Engineer: The target is an envelope protein from Enterobacteriaceae, and the site is a mostly helical surface with adjoining loops. Our starting point is an 80-residue minibinder.

Target: MFKPRLLKKKLKNENTSYSQIVTECRMRYAVQMLLMDNKNITQVAQLCGYSSTSYFISVFKAFYGLTPLNYLAKQRQKVMW

Starting design: MPPLSPAEIERLRERGEREARAWIARNLPTFRRAAGSRSLREVVLGAADGFVEDARRTGEVGPEALPPFPFYVLEALVSQ

Predicted structure:
């Protein structure tokens, strides 16, 4: 049986939260999906559970320090050099 | 490519949930062992990486519609 209070307390004891874990997981999925040639940023945002592509871009930038497009451009530069 | 329709998103989410729950059930002993020495955060993120990697290797549709995957892993670990 799932007990949300126990989970929240245990995560608090680790100095983390459910929403932090969810965001980290979504950002890792986002990178993997962006590296696939068959998806654009709008589709990646939708699949990561964001209803707003602009909000997804802001969260991605906050997490990685770069927009999704700049992140991809940097990855392509690393491959070429 | 065009934006996904609401119906396509819902179908992908439903399929993704079934696949995630099955994958978590198959790998639960691995997650439980890891939880003995790692934080819940580390276990969840590692599980997420493993799920995506396995989906890529099998050539199946990836976990694109799985926003609640961390919840399913945590639910399984806490409910033992």
């Amino acid at each position: 049986m799932f007990k949300p209070r126990l989970l929240k307390k245990k995560l608090k004891n680790e100095n983390t939260s459910y929403s932090q874990i969810v965001t980290e997981c979504r950002m890792r999925y986002a990178v993997q999906m962006l590296l696939m040639d068959n998806k654009n940023i709008t589709q990646v945002a939708q699949l990561c559970g964001y209803s707003s592509t602009s909000y997804f871009i802001s969260v991605f930038k906050a997490f990685y320090g770069l927009t999704p497009l700049n992140y991809l451009a940097k990855q392509r530069q690393k491959v070429m050099w | 490519m065009p934006p996904l329709s609401p119906a396509e998103i819902e179908r992908l989410r439903e399929r993704g949930e079934r696949e995630a729950r099955a994958w978590i059930a198959r790998n639960l002993p691995t997650f439980r062992r890891a939880a003995g020495s790692r934080s819940l955060r580390e276990v969840v993120l590692g599980a997420a990486d493993g799920f995506v990697e396995d989906a890529r290797r099998t050539g199946e549709v990836g976990p694109e519609a799985l926003p609640p995957f961390p919840f399913y892993v945590l639910e399984a670990l806490v409910s033992q």

Analyst: All structures and binding effects here are computed predictions, not measurements. Binder helices 2 and 3 cover hydrophobic target residues including F2, L7, Y18 and I21, with salt bridges to target E24 and R28. Each design is compared with the incumbent, the best so far.

Engineer: Is L74->T expected to increase affinity?

Analyst: No, a decrease is expected. Binder L74, in helix 3, rests against target L7 and Y18. Smaller, polar threonine probably covers that patch poorly, though the variant cannot be placed reliably.

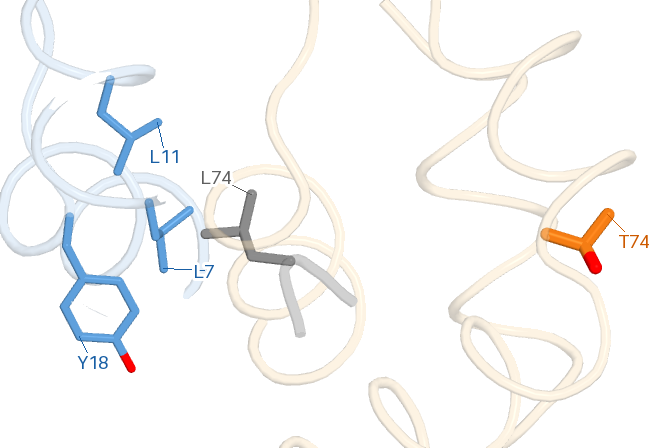
L74->T overlaid on the incumbent's pose near target L7, L11 and Y18, with the old side chain gray, the new one orange and target residues blue. Dashes in these pictures mark polar contacts in a single prediction; the text follows the consensus of the predictions, so the two can differ.

Engineer: Would ordering G46->A give me a better binder?

Analyst: Yes, it is predicted to be better and becomes the incumbent. Neither residue keeps contact with the target, but alanine may steady helix 2. Elsewhere, binder S39 and R41 gain contacts with target E14.

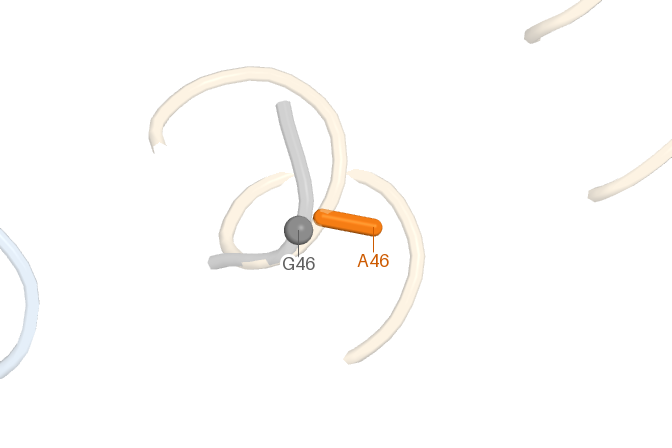
G46->A, with no target residue close enough to draw.

Engineer: Would you expect P68->S to destabilise the complex?

Analyst: No, stabilisation is predicted, so we keep it. The proline has no steady contact, and serine only grazes target Y18. Removing proline may let helix 3 settle differently: binder V52 gains packing against target Y29, while binder P63 loses contacts.

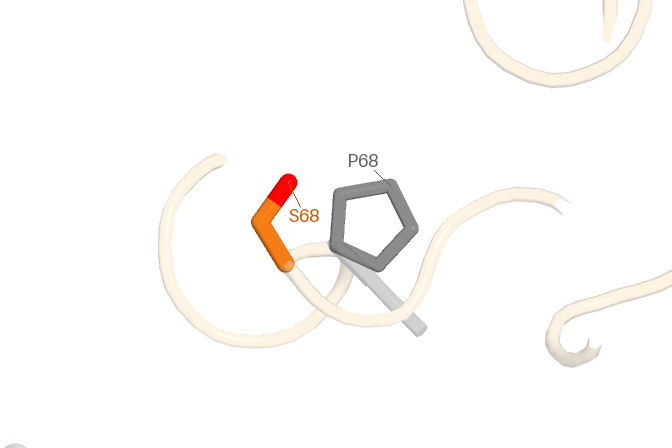
P68->S, with no target residue near enough to show.

Engineer: Tell me whether I9->M gains or loses affinity.

Analyst: Neither; predicted affinity is about the same, and the incumbent stays. Both side chains reach from helix 1 to target Q46, so methionine's length finds no new partner.

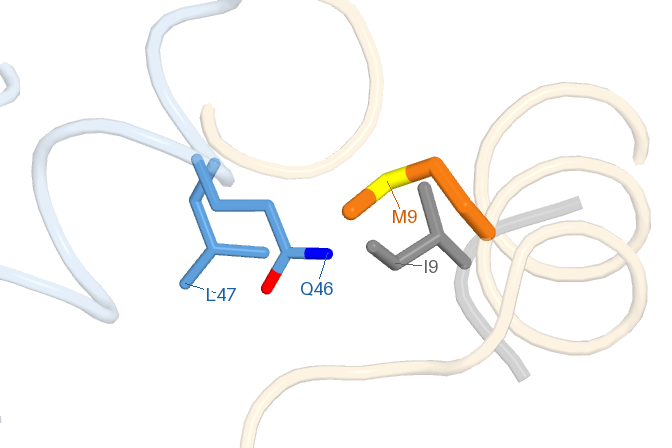
I9->M beside target Q46 and L47.

Engineer: Does V52->M do anything to binding?

Analyst: Not really; it is modelled as neutral and is not kept. On helix 2, methionine retains valine's contact with target Y29 and adds Q32, but extra contact need not bring extra affinity.

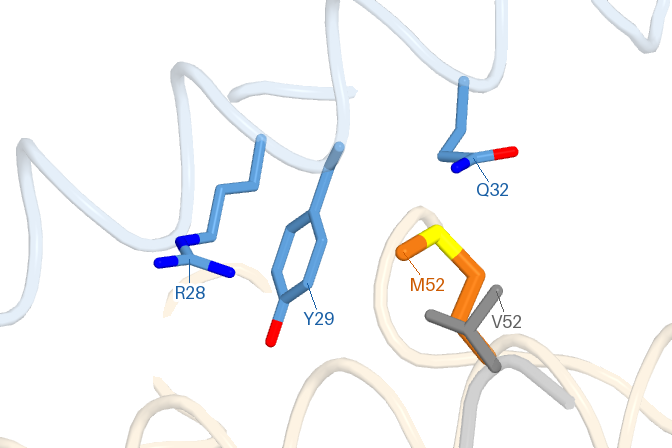
V52->M with target R28, Y29 and Q32.

Engineer: Is V78->E expected to raise affinity?

Analyst: No, a large decrease is expected. The helix 3 valine lies against target F2 and L7, while the variant has no dependable bound arrangement. Burying a charge against those oily side chains is probably costly.

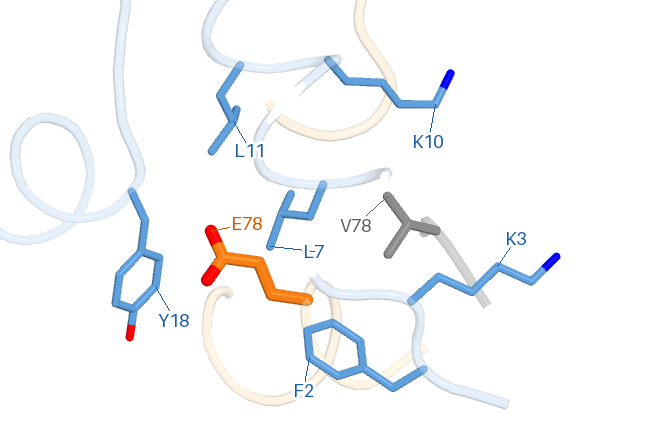
V78->E overlaid on the incumbent's pose, with target F2, K3, L7, K10, L11 and Y18.

Engineer: Would ordering R41->Y with V78->K improve on what I have?

Analyst: No, a far worse binder is predicted. Binder R41, in helix 2, forms a salt bridge with target E24, and binder V78 covers target F2 and L7. The variant cannot be placed with confidence. Another charge at position 78 is a plausible cause, but this design does not separate the substitutions.

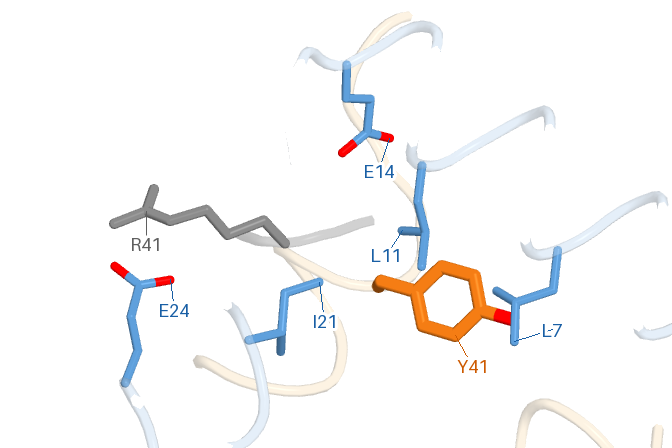
R41->Y overlaid on the incumbent's pose, with target L7, L11, E14, I21 and E24.

Engineer: Would M1->P with E53->A destabilise the complex?

Analyst: No, it is predicted to be more stable, and both carry forward. At the binder's N-terminus, methionine only brushes target Q43. Proline packs against target N40 and Q43 and makes a backbone hydrogen bond to N40, perhaps by ordering the loop. Binder position 53, in helix 2, has no steady contact either way, but may still contribute.

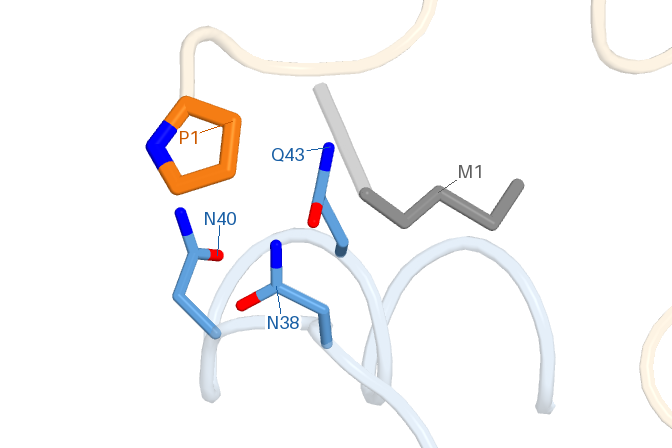
M1->P near target N38, N40 and Q43, with the old binder laid onto the new pose.

Engineer: Tell me whether F31->L with P70->V gains or loses affinity.

Analyst: It gains a great deal of predicted affinity and becomes the incumbent. In helix 3, proline touches target V22 and C25, whereas valine meets Y18, I21 and V22. It may fill that hydrophobic patch better while restoring a backbone hydrogen-bond donor. Binder position 31, in helix 1, has no steady target contact, but the gain belongs to the pair.

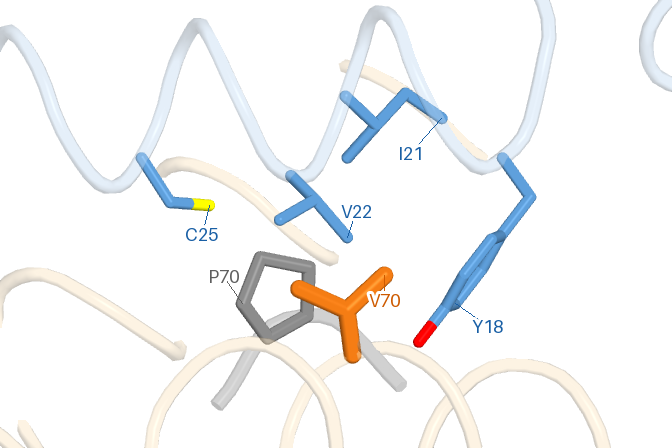
P70->V among target Y18, I21, V22 and C25.

Engineer: Does S39->N with E60->M affect binding at all?

Analyst: Yes, it weakens predicted binding. Both sit in binder loops. Position 39 keeps touching target E14. Glutamate 60 has a hydrogen bond to target Y29 and a salt bridge to K39, while methionine merely rests against K39. Those losses might matter, but neither substitution is tested alone.

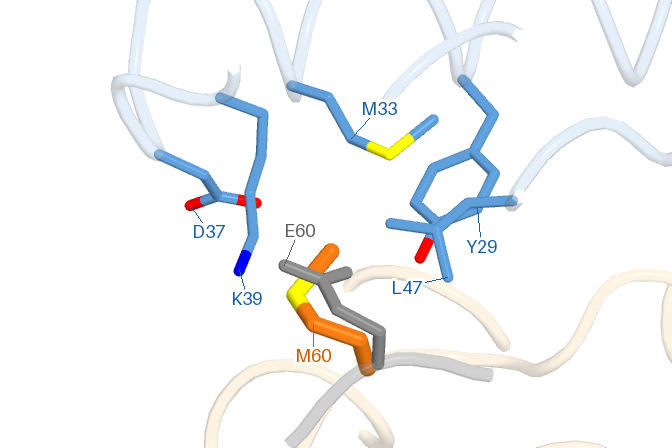
E60->M with target Y29, M33, D37, K39 and L47.

Engineer: Is V61->L with L74->M expected to increase affinity?

Analyst: No, little change is expected, so neither is kept. Binder loop position 61 retains its backbone hydrogen bond to target Y29. Methionine 74 preserves leucine's contacts with target L7 and L11 and adds Y18 and I21, suggesting that a flexible hydrophobic side chain is acceptable there.

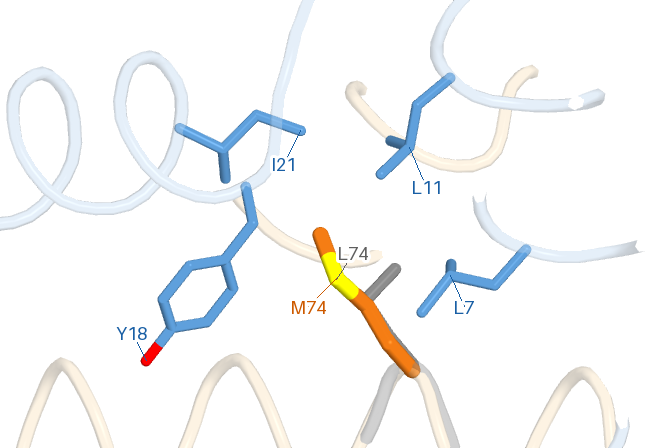
L74->M with target L7, L11, Y18 and I21.

Engineer: Would ordering P1->Q with R41->Y give me a better binder?

Analyst: No, an equivalent one is predicted, and the incumbent stays. Glutamine keeps the backbone bond to target N40 and hydrogen-bonds to Q43. Tyrosine keeps the backbone bond to target E14 and packing against I21, replacing the E24 salt bridge with a hydrogen bond. That tolerance points toward V78->K as the cause of the earlier large loss.

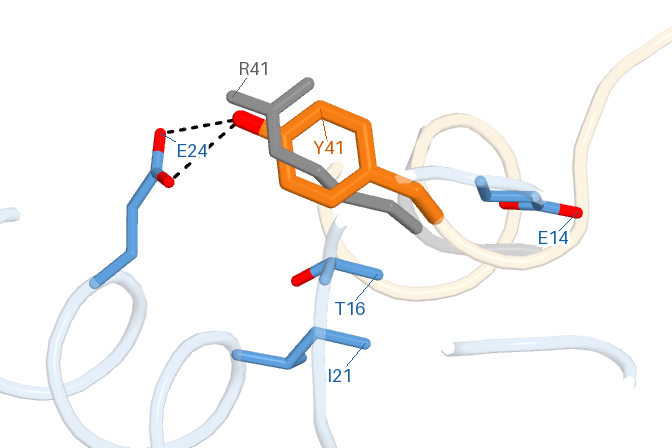
R41->Y with target E14, T16, I21 and E24.

Engineer: Would you expect L12->K with L74->F to destabilise the complex?

Analyst: Yes, destabilisation is predicted. In helix 1, lysine loses leucine's faint contact with target L47. Phenylalanine 74 reaches the same target residues as methionine, but the binder's N-terminal loop loses hydrogen bonds to target N40 and Q43. Either the rigid ring or the new charge could be responsible.

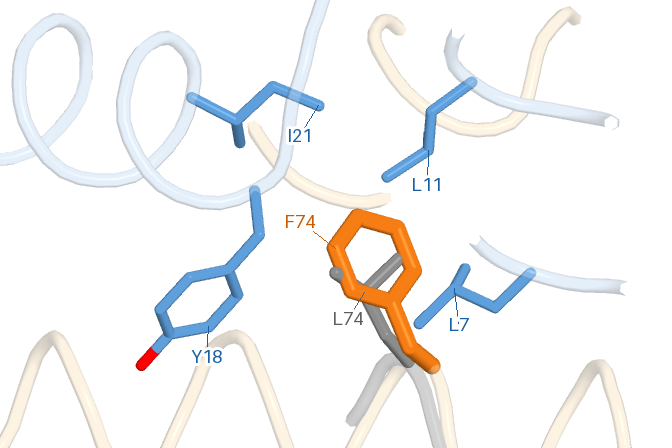
L74->F with target L7, L11, Y18 and I21.

Engineer: Does R56->S gain or lose affinity?

Analyst: Neither; computed affinity holds, and so does the incumbent. The helix 2 arginine touches target Y29 and forms a salt bridge with D37, but also sits near the target's positive K39. Serine loses all of these, so attraction and repulsion may roughly cancel.

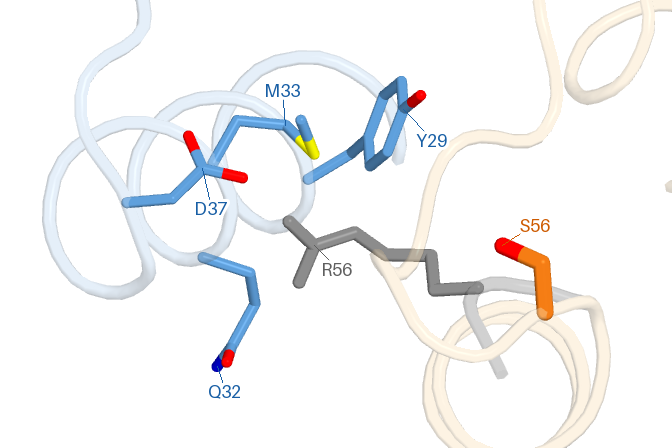
R56->S with target Y29, Q32, M33 and D37.

Engineer: Does V70->M with F71->I do anything to binding?

Analyst: Yes, it greatly weakens predicted binding. Methionine 70 gives up target Y18 and V22, touching I21 and C25, while isoleucine 71 keeps target Y18 but loses F2. Both helix 3 positions remain hydrophobic, so shape probably matters, though their effects cannot be separated.

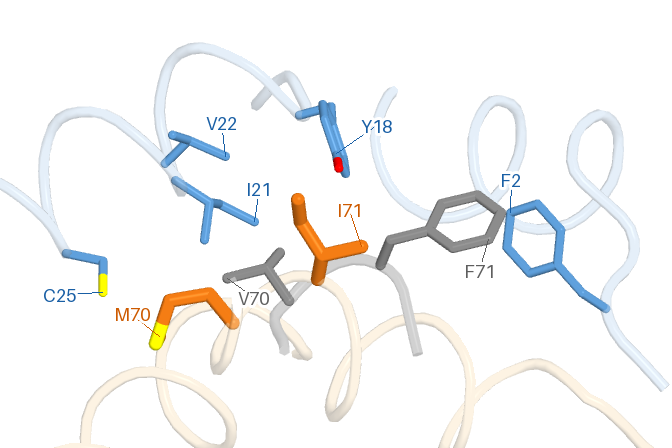
V70->M and F71->I with target F2, Y18, I21, V22 and C25.

Engineer: Is P63->I expected to increase affinity?

Analyst: No, a decrease is expected. The loop proline skims the surface around target L47, whereas isoleucine packs against target Y29 and L47. However, binder E60 loses its hydrogen bond to target Y29, and binder P2 its bond to target Q43. Proline may maintain a useful loop shape.

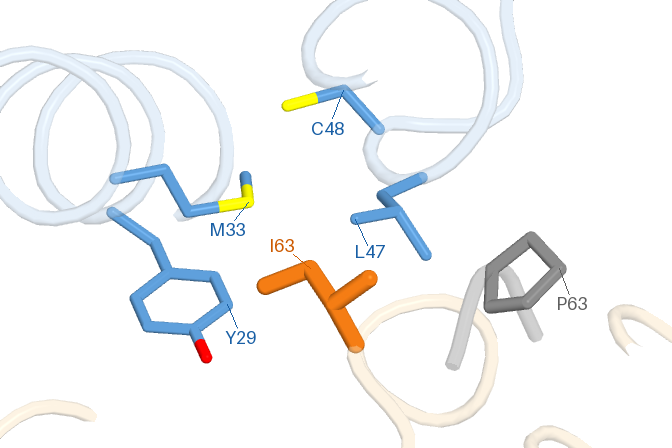
P63->I near target Y29, M33, L47 and C48, with the old binder laid onto the new pose.

Engineer: Would ordering P1->S get me a better binder?

Analyst: No, it is predicted to be equivalent, so proline stays. Serine preserves the backbone bond to target N40 and trades packing against Q43 for a hydrogen bond, much as glutamine does.

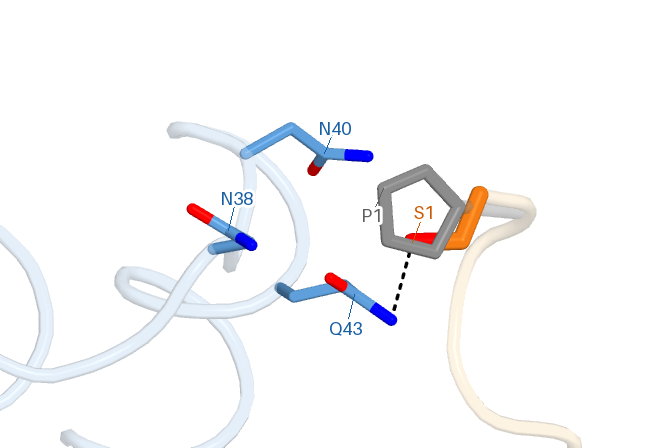
P1->S beside target N38, N40 and Q43.

Engineer: Would E60->R destabilise the complex?

Analyst: No, predicted stability is about the same, and the incumbent stays. Arginine loses glutamate's bonds to target Y29 and K39, but also its proximity to the target's negative D37. Those bonds appear dispensable, so they are an incomplete explanation for the S39->N and E60->M result.

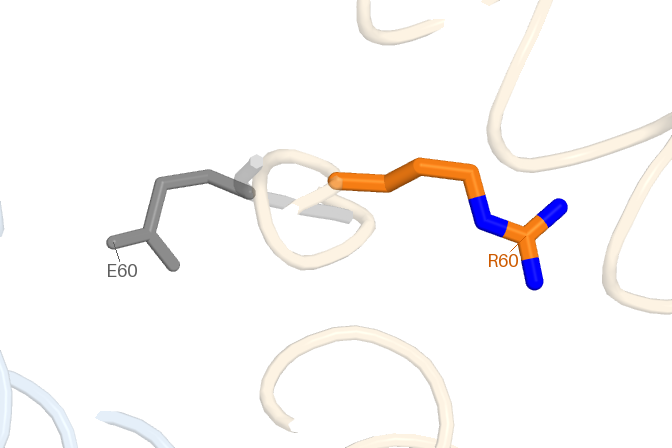
E60->R, with the old binder laid onto the new pose and no target residue close enough to draw.

Engineer: Tell me whether L45->Q with P63->Q gains or loses affinity.

Analyst: It loses a great deal of predicted affinity. Leucine 45, in helix 2, lies against target E24, C25 and R28, whereas glutamine only hydrogen-bonds to E24. Glutamine 63 replaces proline's light contacts with packing and a hydrogen bond to target Y29. The new bonds may not repay lost packing or altered loop shape, and either substitution could contribute.

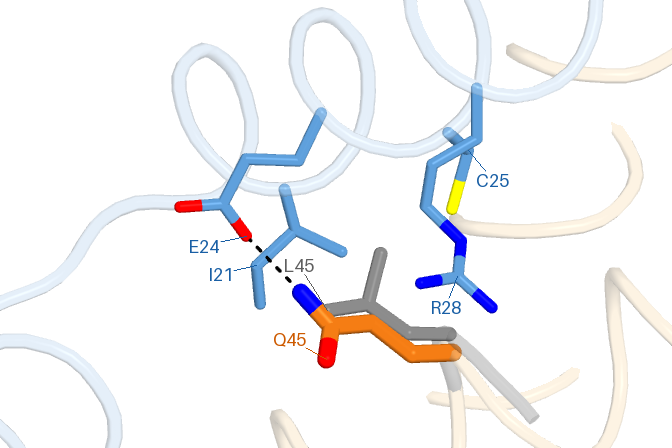
L45->Q with target I21, E24, C25 and R28.

Engineer: Which design is best overall?

Analyst: The one carrying M1->P, F31->L, G46->A, E53->A, P68->S and P70->V. It is predicted to bind far better than the starting design, with a confidently modelled interface.

Final design: PPPLSPAEIERLRERGEREARAWIARNLPTLRRAAGSRSLREVVLAAADGFVADARRTGEVGPEALPSFVFYVLEALVSQ

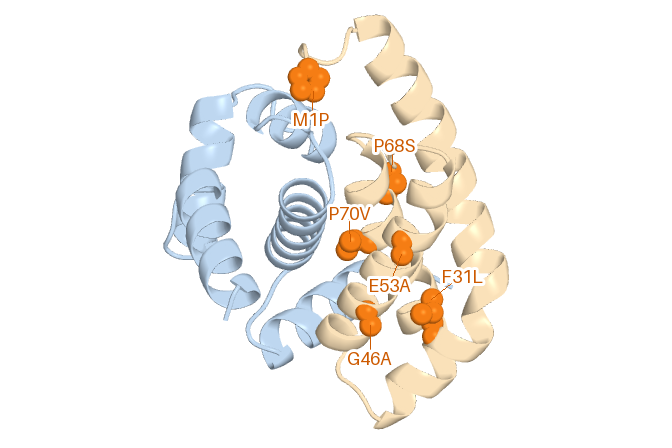
The final complex, with the target pale blue, the binder pale orange and side chains that differ from the start as orange spheres.

Engineer: What does this target want from a binder?

Analyst: The predictions favor well-fitted hydrophobic side chains on binder helix 3: compact V70 against target Y18, I21 and V22; aromatic F71 against target F2 and Y18; leucine or methionine 74 against target L7 and L11; and V78 against target L6 and L7.

On helix 2, the favored design places binder L45 against target C25 and binder D49 in a salt bridge with target R28, although D49 is never varied. Binder position 41 accepts arginine or tyrosine, both reaching target I21 and E24. Alanine is favored over glycine at binder position 46, and serine over proline at 68. At the N-terminus, proline, serine and glutamine all preserve a backbone bond to target N40.

The predictions argue against a charge at binder position 78, threonine at 74 and replacing the loop proline at 63. Paired substitutions also suggest caution about making 45 polar or reshaping 70 and 71. Longer side chains at 9 and 52, and altered charges at 56 and 60, bring no predicted gain.